Scientist: What surface does this binder cover on its target, a polyketide cyclase from Sulfuriferula? Here are the sequences.

Target: MDWSHIIIPEIPVAAILQHCTLANLPRLCTDVYHVEDIVADGSTARTECLWGVFELECRPIRNGIRYALTSCPNAFQWTVTSRHGETVVHGSINQMTPDPEFAESIAEFLQNFHSGLRQQAHRNDNPPSEP

Starting binder: QTVQEVIDEALKKKDKLKSILISNPEAFLHSDPKEQKEHEEMAQKLIEEVRELRRAARKTSSKKLKKEIKTLKEEIKAVLKLYFSLREEAKKLQ

Folding the sequences together gives this model.
Amino acid sequence: MDWSHIIIPEIPVAAILQHCTLANLPRLCTDVYHVEDIVADGSTARTECLWGVFELECRPIRNGIRYALTSCPNAFQWTVTSRHGETVVHGSINQMTPDPEFAESIAEFLQNFHSGLRQQAHRNDNPPSEP
Amino acid sequence: QTVQEVIDEALKKKDKLKSILISNPEAFLHSDPKEQKEHEEMAQKLIEEVRELRRAARKTSSKKLKKEIKTLKEEIKAVLKLYFSLREEAKKLQ
Repeated sequence: MDWSHIIIPEIPVAAILQHCTLANLPRLCTDVYHVEDIVADGSTARTECLWGVFELECRPIRNGIRYALTSCPNAFQWTVTSRHGETVVHGSINQMTPDPEFAESIAEFLQNFHSGLRQQAHRNDNPPSEP
Repeated sequence: QTVQEVIDEALKKKDKLKSILISNPEAFLHSDPKEQKEHEEMAQKLIEEVRELRRAARKTSSKKLKKEIKTLKEEIKAVLKLYFSLREEAKKLQ
């Protein structure tokens, strides 16, 4: 099962690589409460999120980035990719017919990530004053 | 358990943890291991409350209650992020 959200105009791939990191994930998604134990190359960590505690991976892909809950039995993963004037947030799990409550929780998580990513793009154009 | 009872319980737990973090952050940062365990249990229960609020929103057709649940969920998430941020600061002090 999969979900998609579109952002127009596209976010430059360089900005995706800069901001779609493990350290910044809690700022991008309100359902990610914390990320800790980030390895030196920034590729893996541990997260506290809506569903509990998971091992987390983030790595570059063609035109963007991929996140994965690597300890998730449902193999939840999502990508941020830019091409052809748009940015796509695409998520998937390994179940074709998941429990409806679980499916709705994933849809909400991806919507919250999409909203946070849009807000980050606005901050890049309009940097906030110092706290 | 009614939708209102779910809201009331989640609000109570949110306010309890928030009060600890806001009223005396220095005491939180220097908490002993027993207090740290108690605070962690409170945070974990609050994560469960976010999921319970989501289920409660499915049970009601009331637009007012759905809006209250949405607002409360965002407040809880903010408290959880503050908790984990201060927990990281406390680790650096030790």

Colleague: It covers a patch of strands and loops around the target's Tyr33, His34, Glu36 and Glu48, plus a helix bearing Glu101, Glu104 and Glu108. The binder meets this largely acidic surface with its third and fourth helices. All structures and binding outcomes here are predictions from a modelled interface, not measurements. Each step makes swaps in the parent sequence, the best binder so far, and is compared with it.

Scientist: Can you tell me whether Arg54Ser+Leu80Ile+Glu88Trp damages the interface?

Colleague: Yes, predicted binding suffers greatly. Ser54 rests against target Glu101, without arginine's salt bridges to Glu104 and Glu108. Trp88 lies against target Glu36, giving up a hydrogen bond to His34, while Ile80 keeps contact with target Tyr33. Binder Arg51 and Arg87 also lose polar contacts. No single swap can be blamed, and the parent stays.

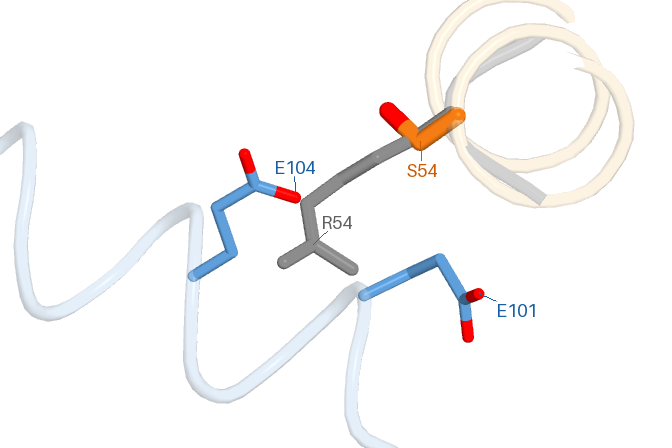
Arg54Ser near target Glu101 and Glu104, with the old binder laid onto the new pose, the old side chain gray, the new one orange and target residues blue. In every panel, a dashed line is a polar contact in that particular model; the text goes by what most predictions agree on, which may be fewer bonds.

Scientist: Is the Arg55Lys variant a stronger binder?

Colleague: No, it is predicted to bind about as well, so it isn't kept. Lysine only grazes target Glu101, but binder Arg51 takes over that salt bridge, releasing the backbone of target Leu50. Neighboring positive charges may cover for one another.

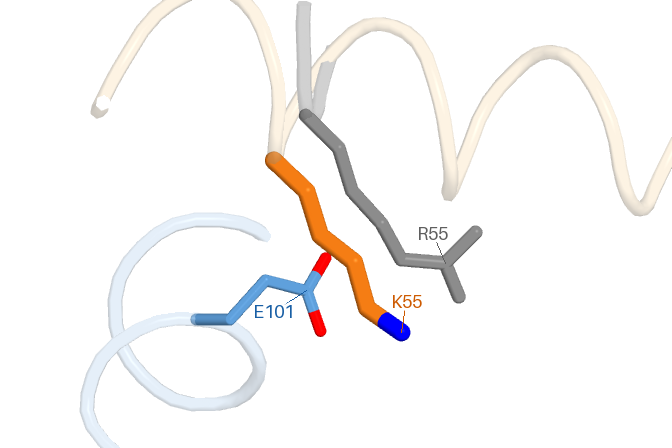
Arg55Lys beside target Glu101.

Scientist: What consequence does Arg54Leu+Leu80Lys+Glu88Ile have for binding?

Colleague: Predicted binding becomes far weaker, with no reliable placement on the target. The swaps remove polar groups facing target Glu104, Glu108 and His34, and put a charge where leucine met target Tyr33. Any of these could be costly, but the new contacts are unknown.

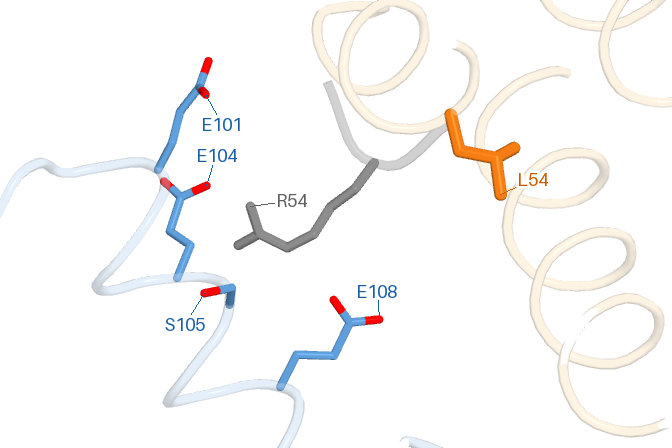
Arg54Leu near target Glu101, Glu104, Ser105 and Glu108, with the variant laid onto the parent's pose.

Scientist: What is the expected outcome of Glu88Asn?

Colleague: Probably diminished binding. The binder's glutamate hydrogen-bonds to target His34, whereas the shorter asparagine hardly reaches it. That bond seems worth more than relieving the repulsion from target Glu36, so Glu88 stays.

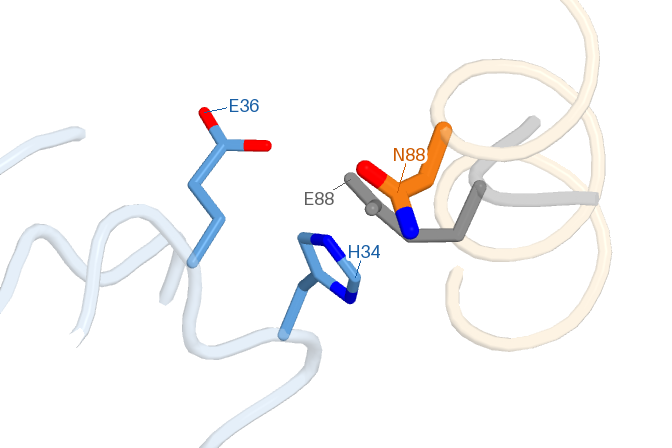
Glu88Asn beside target His34 and Glu36.

Scientist: Does Arg54Gln+Lys81Arg+Arg87His damage the interface?

Colleague: Yes, predicted binding suffers. Gln54 trades salt bridges for a hydrogen bond to target Glu104. Arg81 bonds to the target backbone at Thr30 instead of Pro26. His87, shorter and mostly uncharged, keeps no lasting contact where arginine paired with target Glu36 and Glu48. This step can't separate their effects.

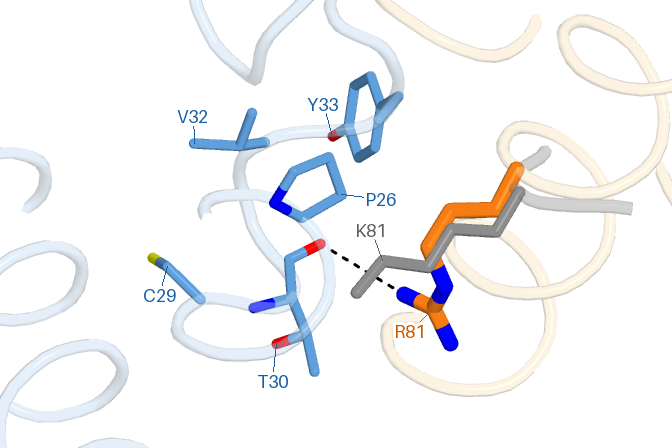
Lys81Arg near target Pro26, Thr30 and Tyr33.

Scientist: Is Ile47Trp+Lys81Leu+Phe84Gln a stronger binder?

Colleague: No, it is predicted to be far weaker, and the model can't settle on a bound arrangement. All three original side chains touch target Tyr33. Adding bulk at 47, removing a hydrogen-bond donor at 81 and losing the ring at 84 may together spoil that fit.

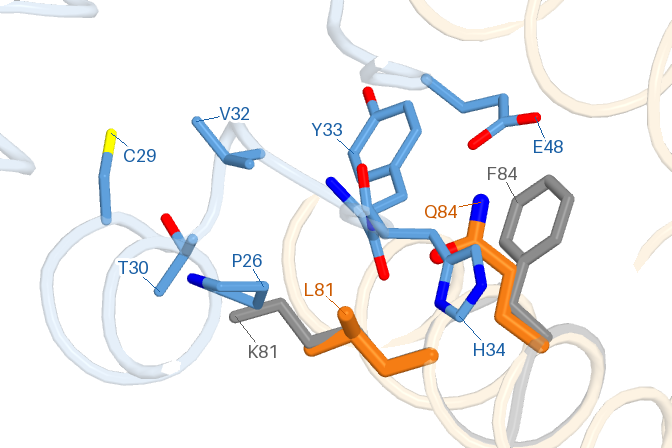
Phe84Gln and Lys81Leu near target Pro26, Tyr33, His34 and Glu48, with the variant laid onto the parent's pose.

Scientist: What does Arg54Gln alone do to binding?

Colleague: Predicted binding is essentially unchanged, and the parent stays. Glutamine merely brushes target Glu104 and Glu108, so arginine's salt bridges look dispensable here, perhaps because binder Arg58 and Lys73 pair with the same glutamates. That shifts suspicion for the Arg54Gln+Lys81Arg+Arg87His loss toward its other swaps.

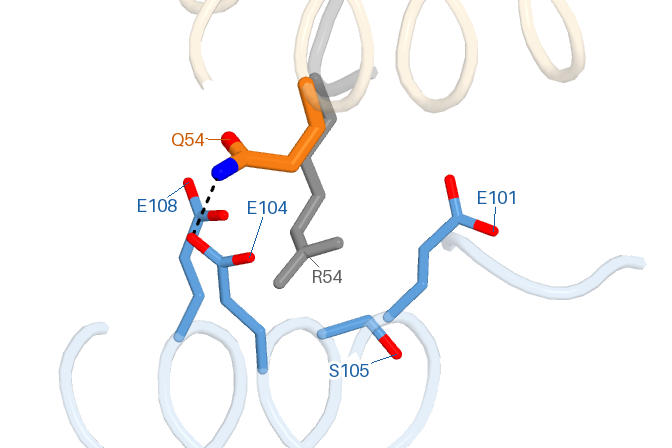
Arg54Gln near target Glu101, Glu104, Ser105 and Glu108.

Scientist: What should I expect from Arg87Lys?

Colleague: Probably weaker binding. Lysine keeps the charge but, like histidine earlier, finds no stable partner. Arginine's longer reach and broad guanidinium group seem necessary to engage target Glu36 and Glu48, so it stays.

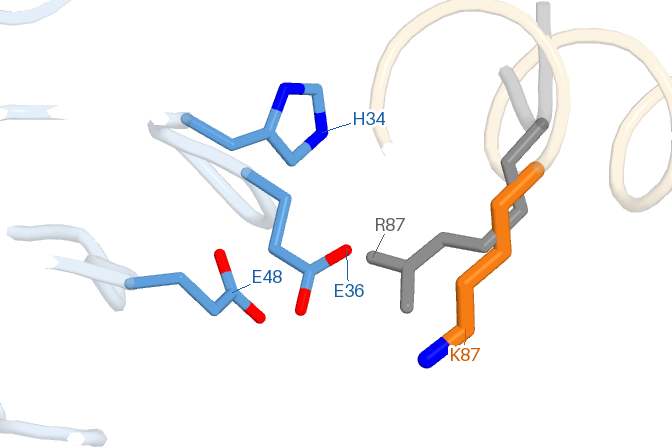
Arg87Lys near target His34, Glu36 and Glu48.

Scientist: Can you tell me whether Leu80Ile alone harms the interface?

Colleague: No, it likely benefits binding, and it enters the parent sequence. Both side chains sit against target Tyr33, and binder Arg87 is no longer close to the like-charged target Arg46. Isoleucine's branching may fit the ring better, though the contacts don't establish why. The first step's loss therefore probably involves its other swaps.

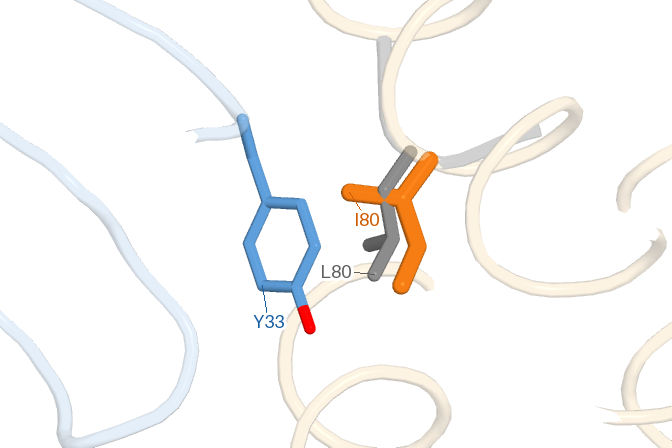
Leu80Ile beside target Tyr33.

Scientist: Is the Arg55Ile variant a stronger binder?

Colleague: No, it is predicted to be weaker, so it's dropped. Isoleucine touches target Glu101 but can't form a salt bridge, and binder Arg54 loses a hydrogen bond to the backbone of target Glu104. Since lysine is tolerated without that bridge, isoleucine's short, branched, nonpolar shape may be the problem.

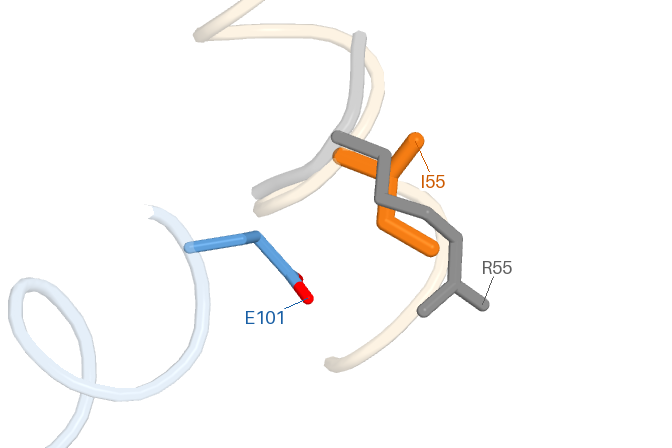
Arg55Ile beside target Glu101.

Scientist: What consequence does Arg58Ala+Lys73Glu+Lys91Tyr have?

Colleague: Little to none in predicted binding, and the parent stays. Salt bridges to target Glu104, Glu108 and Glu36 disappear, and Glu73 sits near the like-charged target Asp31. Binder Arg54 gains a bridge to Asp31, which may compensate. Apparently many of these charge pairs are expendable.

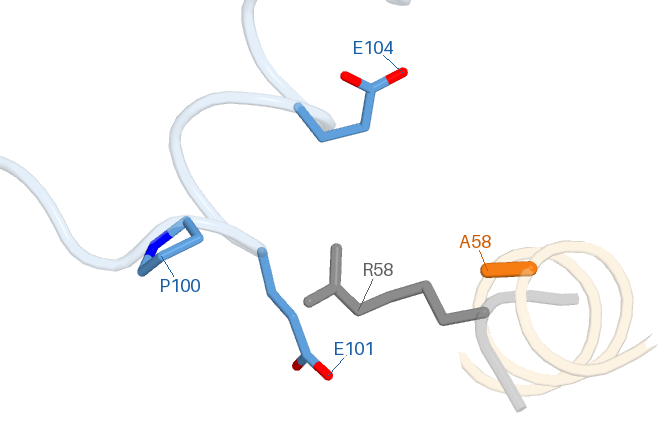
Arg58Ala near target Pro100, Glu101 and Glu104.

Scientist: What is the expected outcome of Lys81Arg alone?

Colleague: Probably unchanged binding, so lysine stays. Arginine bonds to the target backbone at Thr30 instead of Pro26 and Cys29, and still lies against Thr30 and Tyr33. Either long, positive side chain seems to serve. That leaves Arg87His as the likeliest cause of the Arg54Gln+Lys81Arg+Arg87His loss.

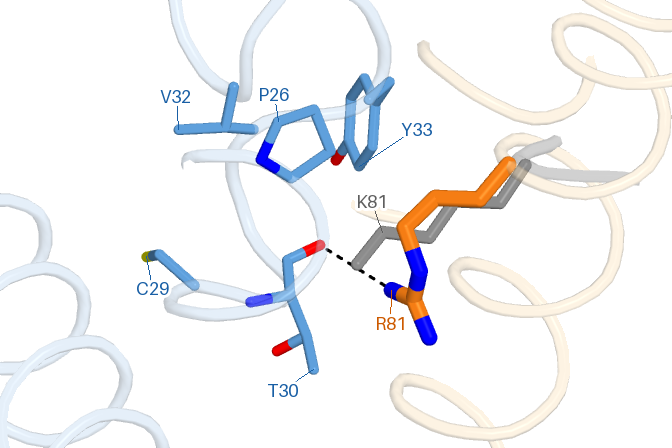
Lys81Arg near target Pro26, Cys29, Thr30 and Tyr33.

Scientist: Does Glu48Lys+Ile80Leu+Lys81Pro, with Glu48 being the binder's own, damage the interface?

Colleague: Yes, binding likely suffers. Binder position 48 has no persistent target contact either way. Leu80 still meets target Tyr33 but undoes the earlier gain. Pro81 also touches Tyr33, yet loses lysine's backbone hydrogen bonds and may distort the fourth helix. The proline's own cost is unclear.

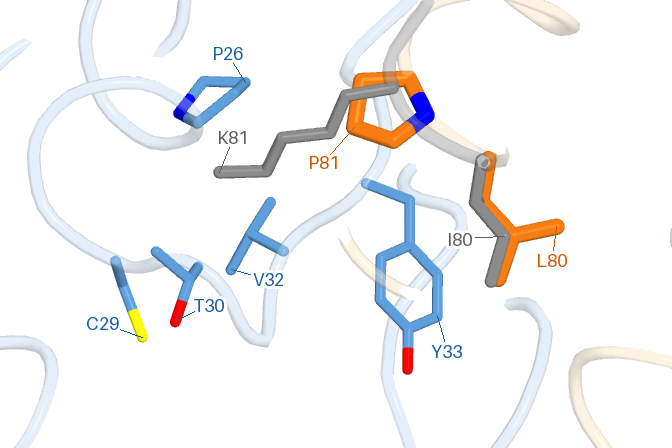
Lys81Pro and Ile80Leu near target Pro26, Cys29, Thr30 and Tyr33.

Scientist: Is Glu40Tyr+Gln44Leu+Lys73Tyr a stronger binder?

Colleague: Yes, it is predicted to be stronger, and all three swaps join the parent sequence. Binder Glu40 sat near the like-charged target Glu48, whereas Tyr40 lies against that residue and hydrogen-bonds to it and to target Arg46. Leu44 lightly touches target Glu48 and Val53. Tyr73 gives up the salt bridge to target Glu108 for slight contacts. Binder Arg51 also gains a bond to the backbone of target Trp51. Replacing repulsion with hydrogen bonds is an appealing explanation, but Tyr40 isn't tested alone.

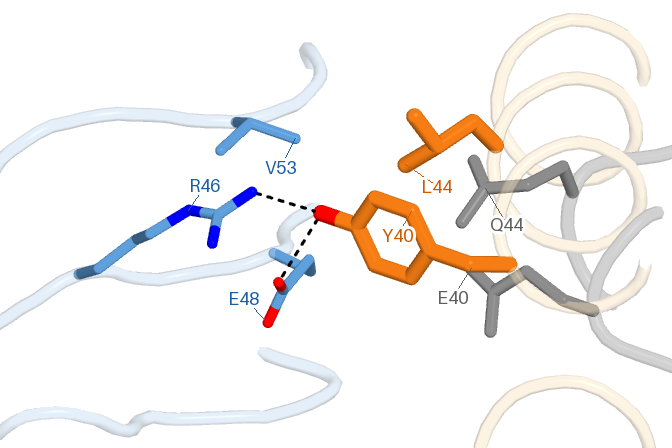
Glu40Tyr and Gln44Leu near target Arg46, Glu48 and Val53.

Scientist: What does Arg54Gln+Tyr73Arg+Phe84Ile do to binding?

Colleague: Predicted binding becomes much weaker. Gln54 loses its salt bridges, though Arg73 forms one with target Glu108. Ile84 keeps target Tyr33 and His34 but no longer reaches Glu48. Binder Tyr40 loses its bond to target Arg46, and binder Ile47 leaves Tyr33. Since an earlier parent tolerates Arg54Gln, I suspect the missing phenylalanine ring, without proof.

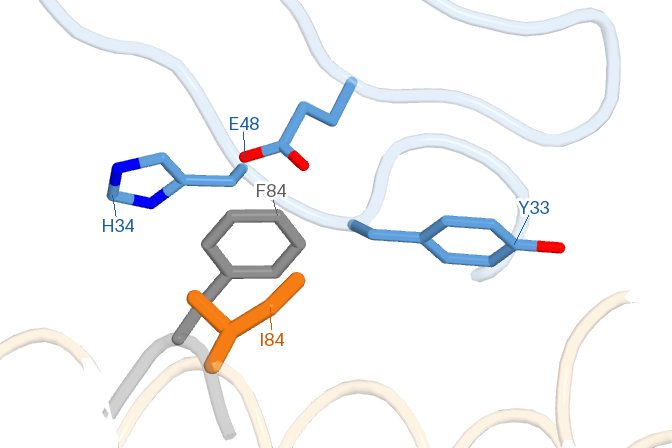
Phe84Ile near target Tyr33, His34 and Glu48.

Scientist: What is the expected outcome of Arg55Tyr?

Colleague: Probably similar binding, so it isn't adopted. In this parent, Arg55 touches target Glu101 without a salt bridge, and tyrosine does the same. Positive charge seems optional here, and the tolerated side chains are all longer than isoleucine and have polar tips.

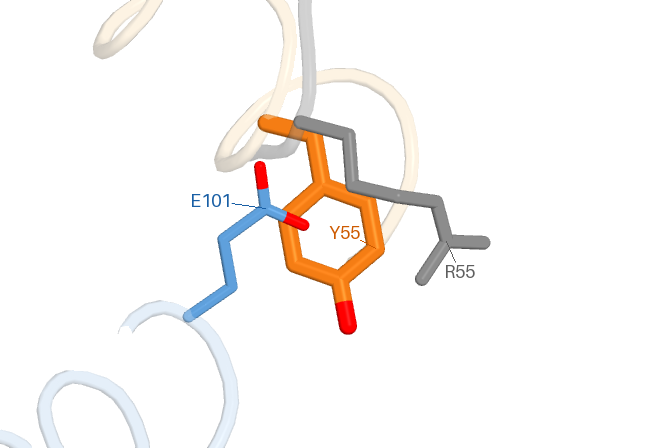
Arg55Tyr beside target Glu101.

Scientist: Can you tell me whether Arg51Val harms the interface?

Colleague: No, binding likely holds, and the parent stays. Valine loses arginine's hydrogen bonds to the backbone of target Leu50 and Trp51, and only skims Leu50. Binder Lys77 leaves target Thr30 and gains a salt bridge to Glu108. Either that compensates, or the backbone bonds add little.

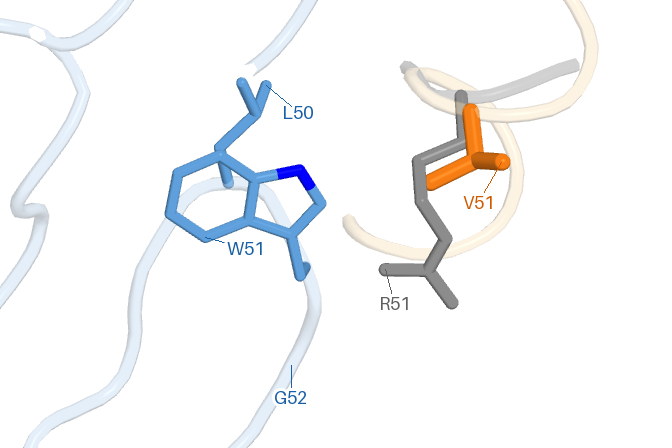
Arg51Val near target Leu50, Trp51 and Gly52.

Scientist: Is the Leu44Met variant a stronger binder?

Colleague: No, it is predicted to bind about as well, so leucine stays. Methionine sits more closely against target Glu48, but binder Tyr40 loses its snug contact with that residue, and binder Lys77 leaves target Thr30. The gains and losses may cancel.

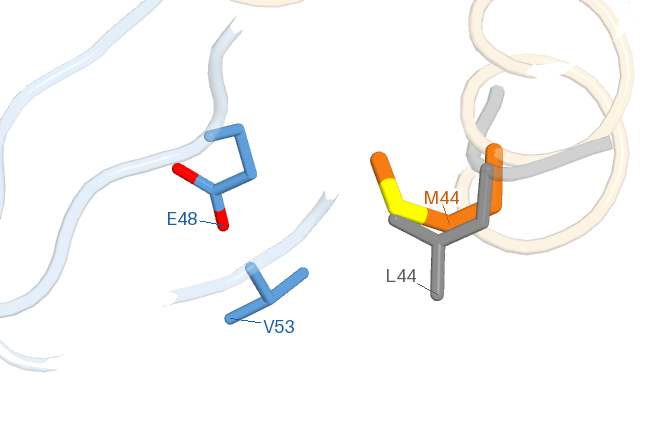
Leu44Met near target Glu48 and Val53.

Scientist: What consequence does Arg54Asn+Lys77Phe+Phe84Leu have?

Colleague: Predicted binding becomes far weaker, with no trustworthy bound structure. Phenylalanine can't reproduce Lys77's hydrogen bond to target Thr30 or its salt bridge to Asp31. Position 54 loses its charge, and 84 again loses its ring. Their separate effects are unknown.

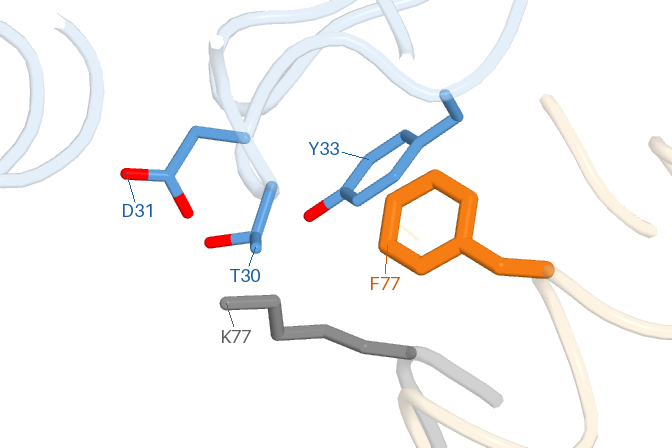
Lys77Phe near target Thr30, Asp31 and Tyr33, with the variant laid onto the parent's pose.

Scientist: Which design comes out best overall?

Colleague: The one carrying Glu40Tyr+Gln44Leu+Lys73Tyr+Leu80Ile. It is predicted to bind far better than the start, with a confidently modelled interface.

Its sequence is: QTVQEVIDEALKKKDKLKSILISNPEAFLHSDPKEQKEHYEMALKLIEEVRELRRAARKTSSKKLKKEIKTLYEEIKAVIKLYFSLREEAKKLQ

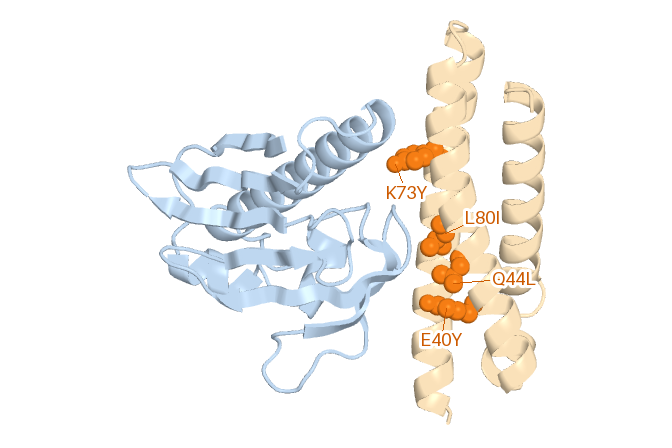
The whole final complex, with the target pale blue, the binder pale orange and side chains that differ from the start as orange spheres.

Scientist: So what does this target want from a binder?

Colleague: The predictions favor a nonpolar cluster around target Tyr33, made from binder Ile47, Ile80 and Phe84, with isoleucine preferred to leucine at 80. Every variant replacing Phe84 fares far worse, though always alongside other swaps. Next to the cluster, the best design uses Lys77 against target Asp31 and Lys81 against Thr30, with arginine also acceptable at 81.

The clearest polar preferences are binder Arg87 facing target Glu36, and binder Glu88 hydrogen-bonding to target His34. Tyr40, Leu44 and Tyr73 are favored as a set, with Tyr40 bonding to target Arg46 and Glu48. Binder positions 51, 54, 55, 58 and 91 each tolerate some loss of charge.

The predictions argue against shortening the side chains at 87 or 88 and against isoleucine at 55. Less certainly, they disfavor an acid at 40, proline at 81, and changing several residues around target Tyr33 at once.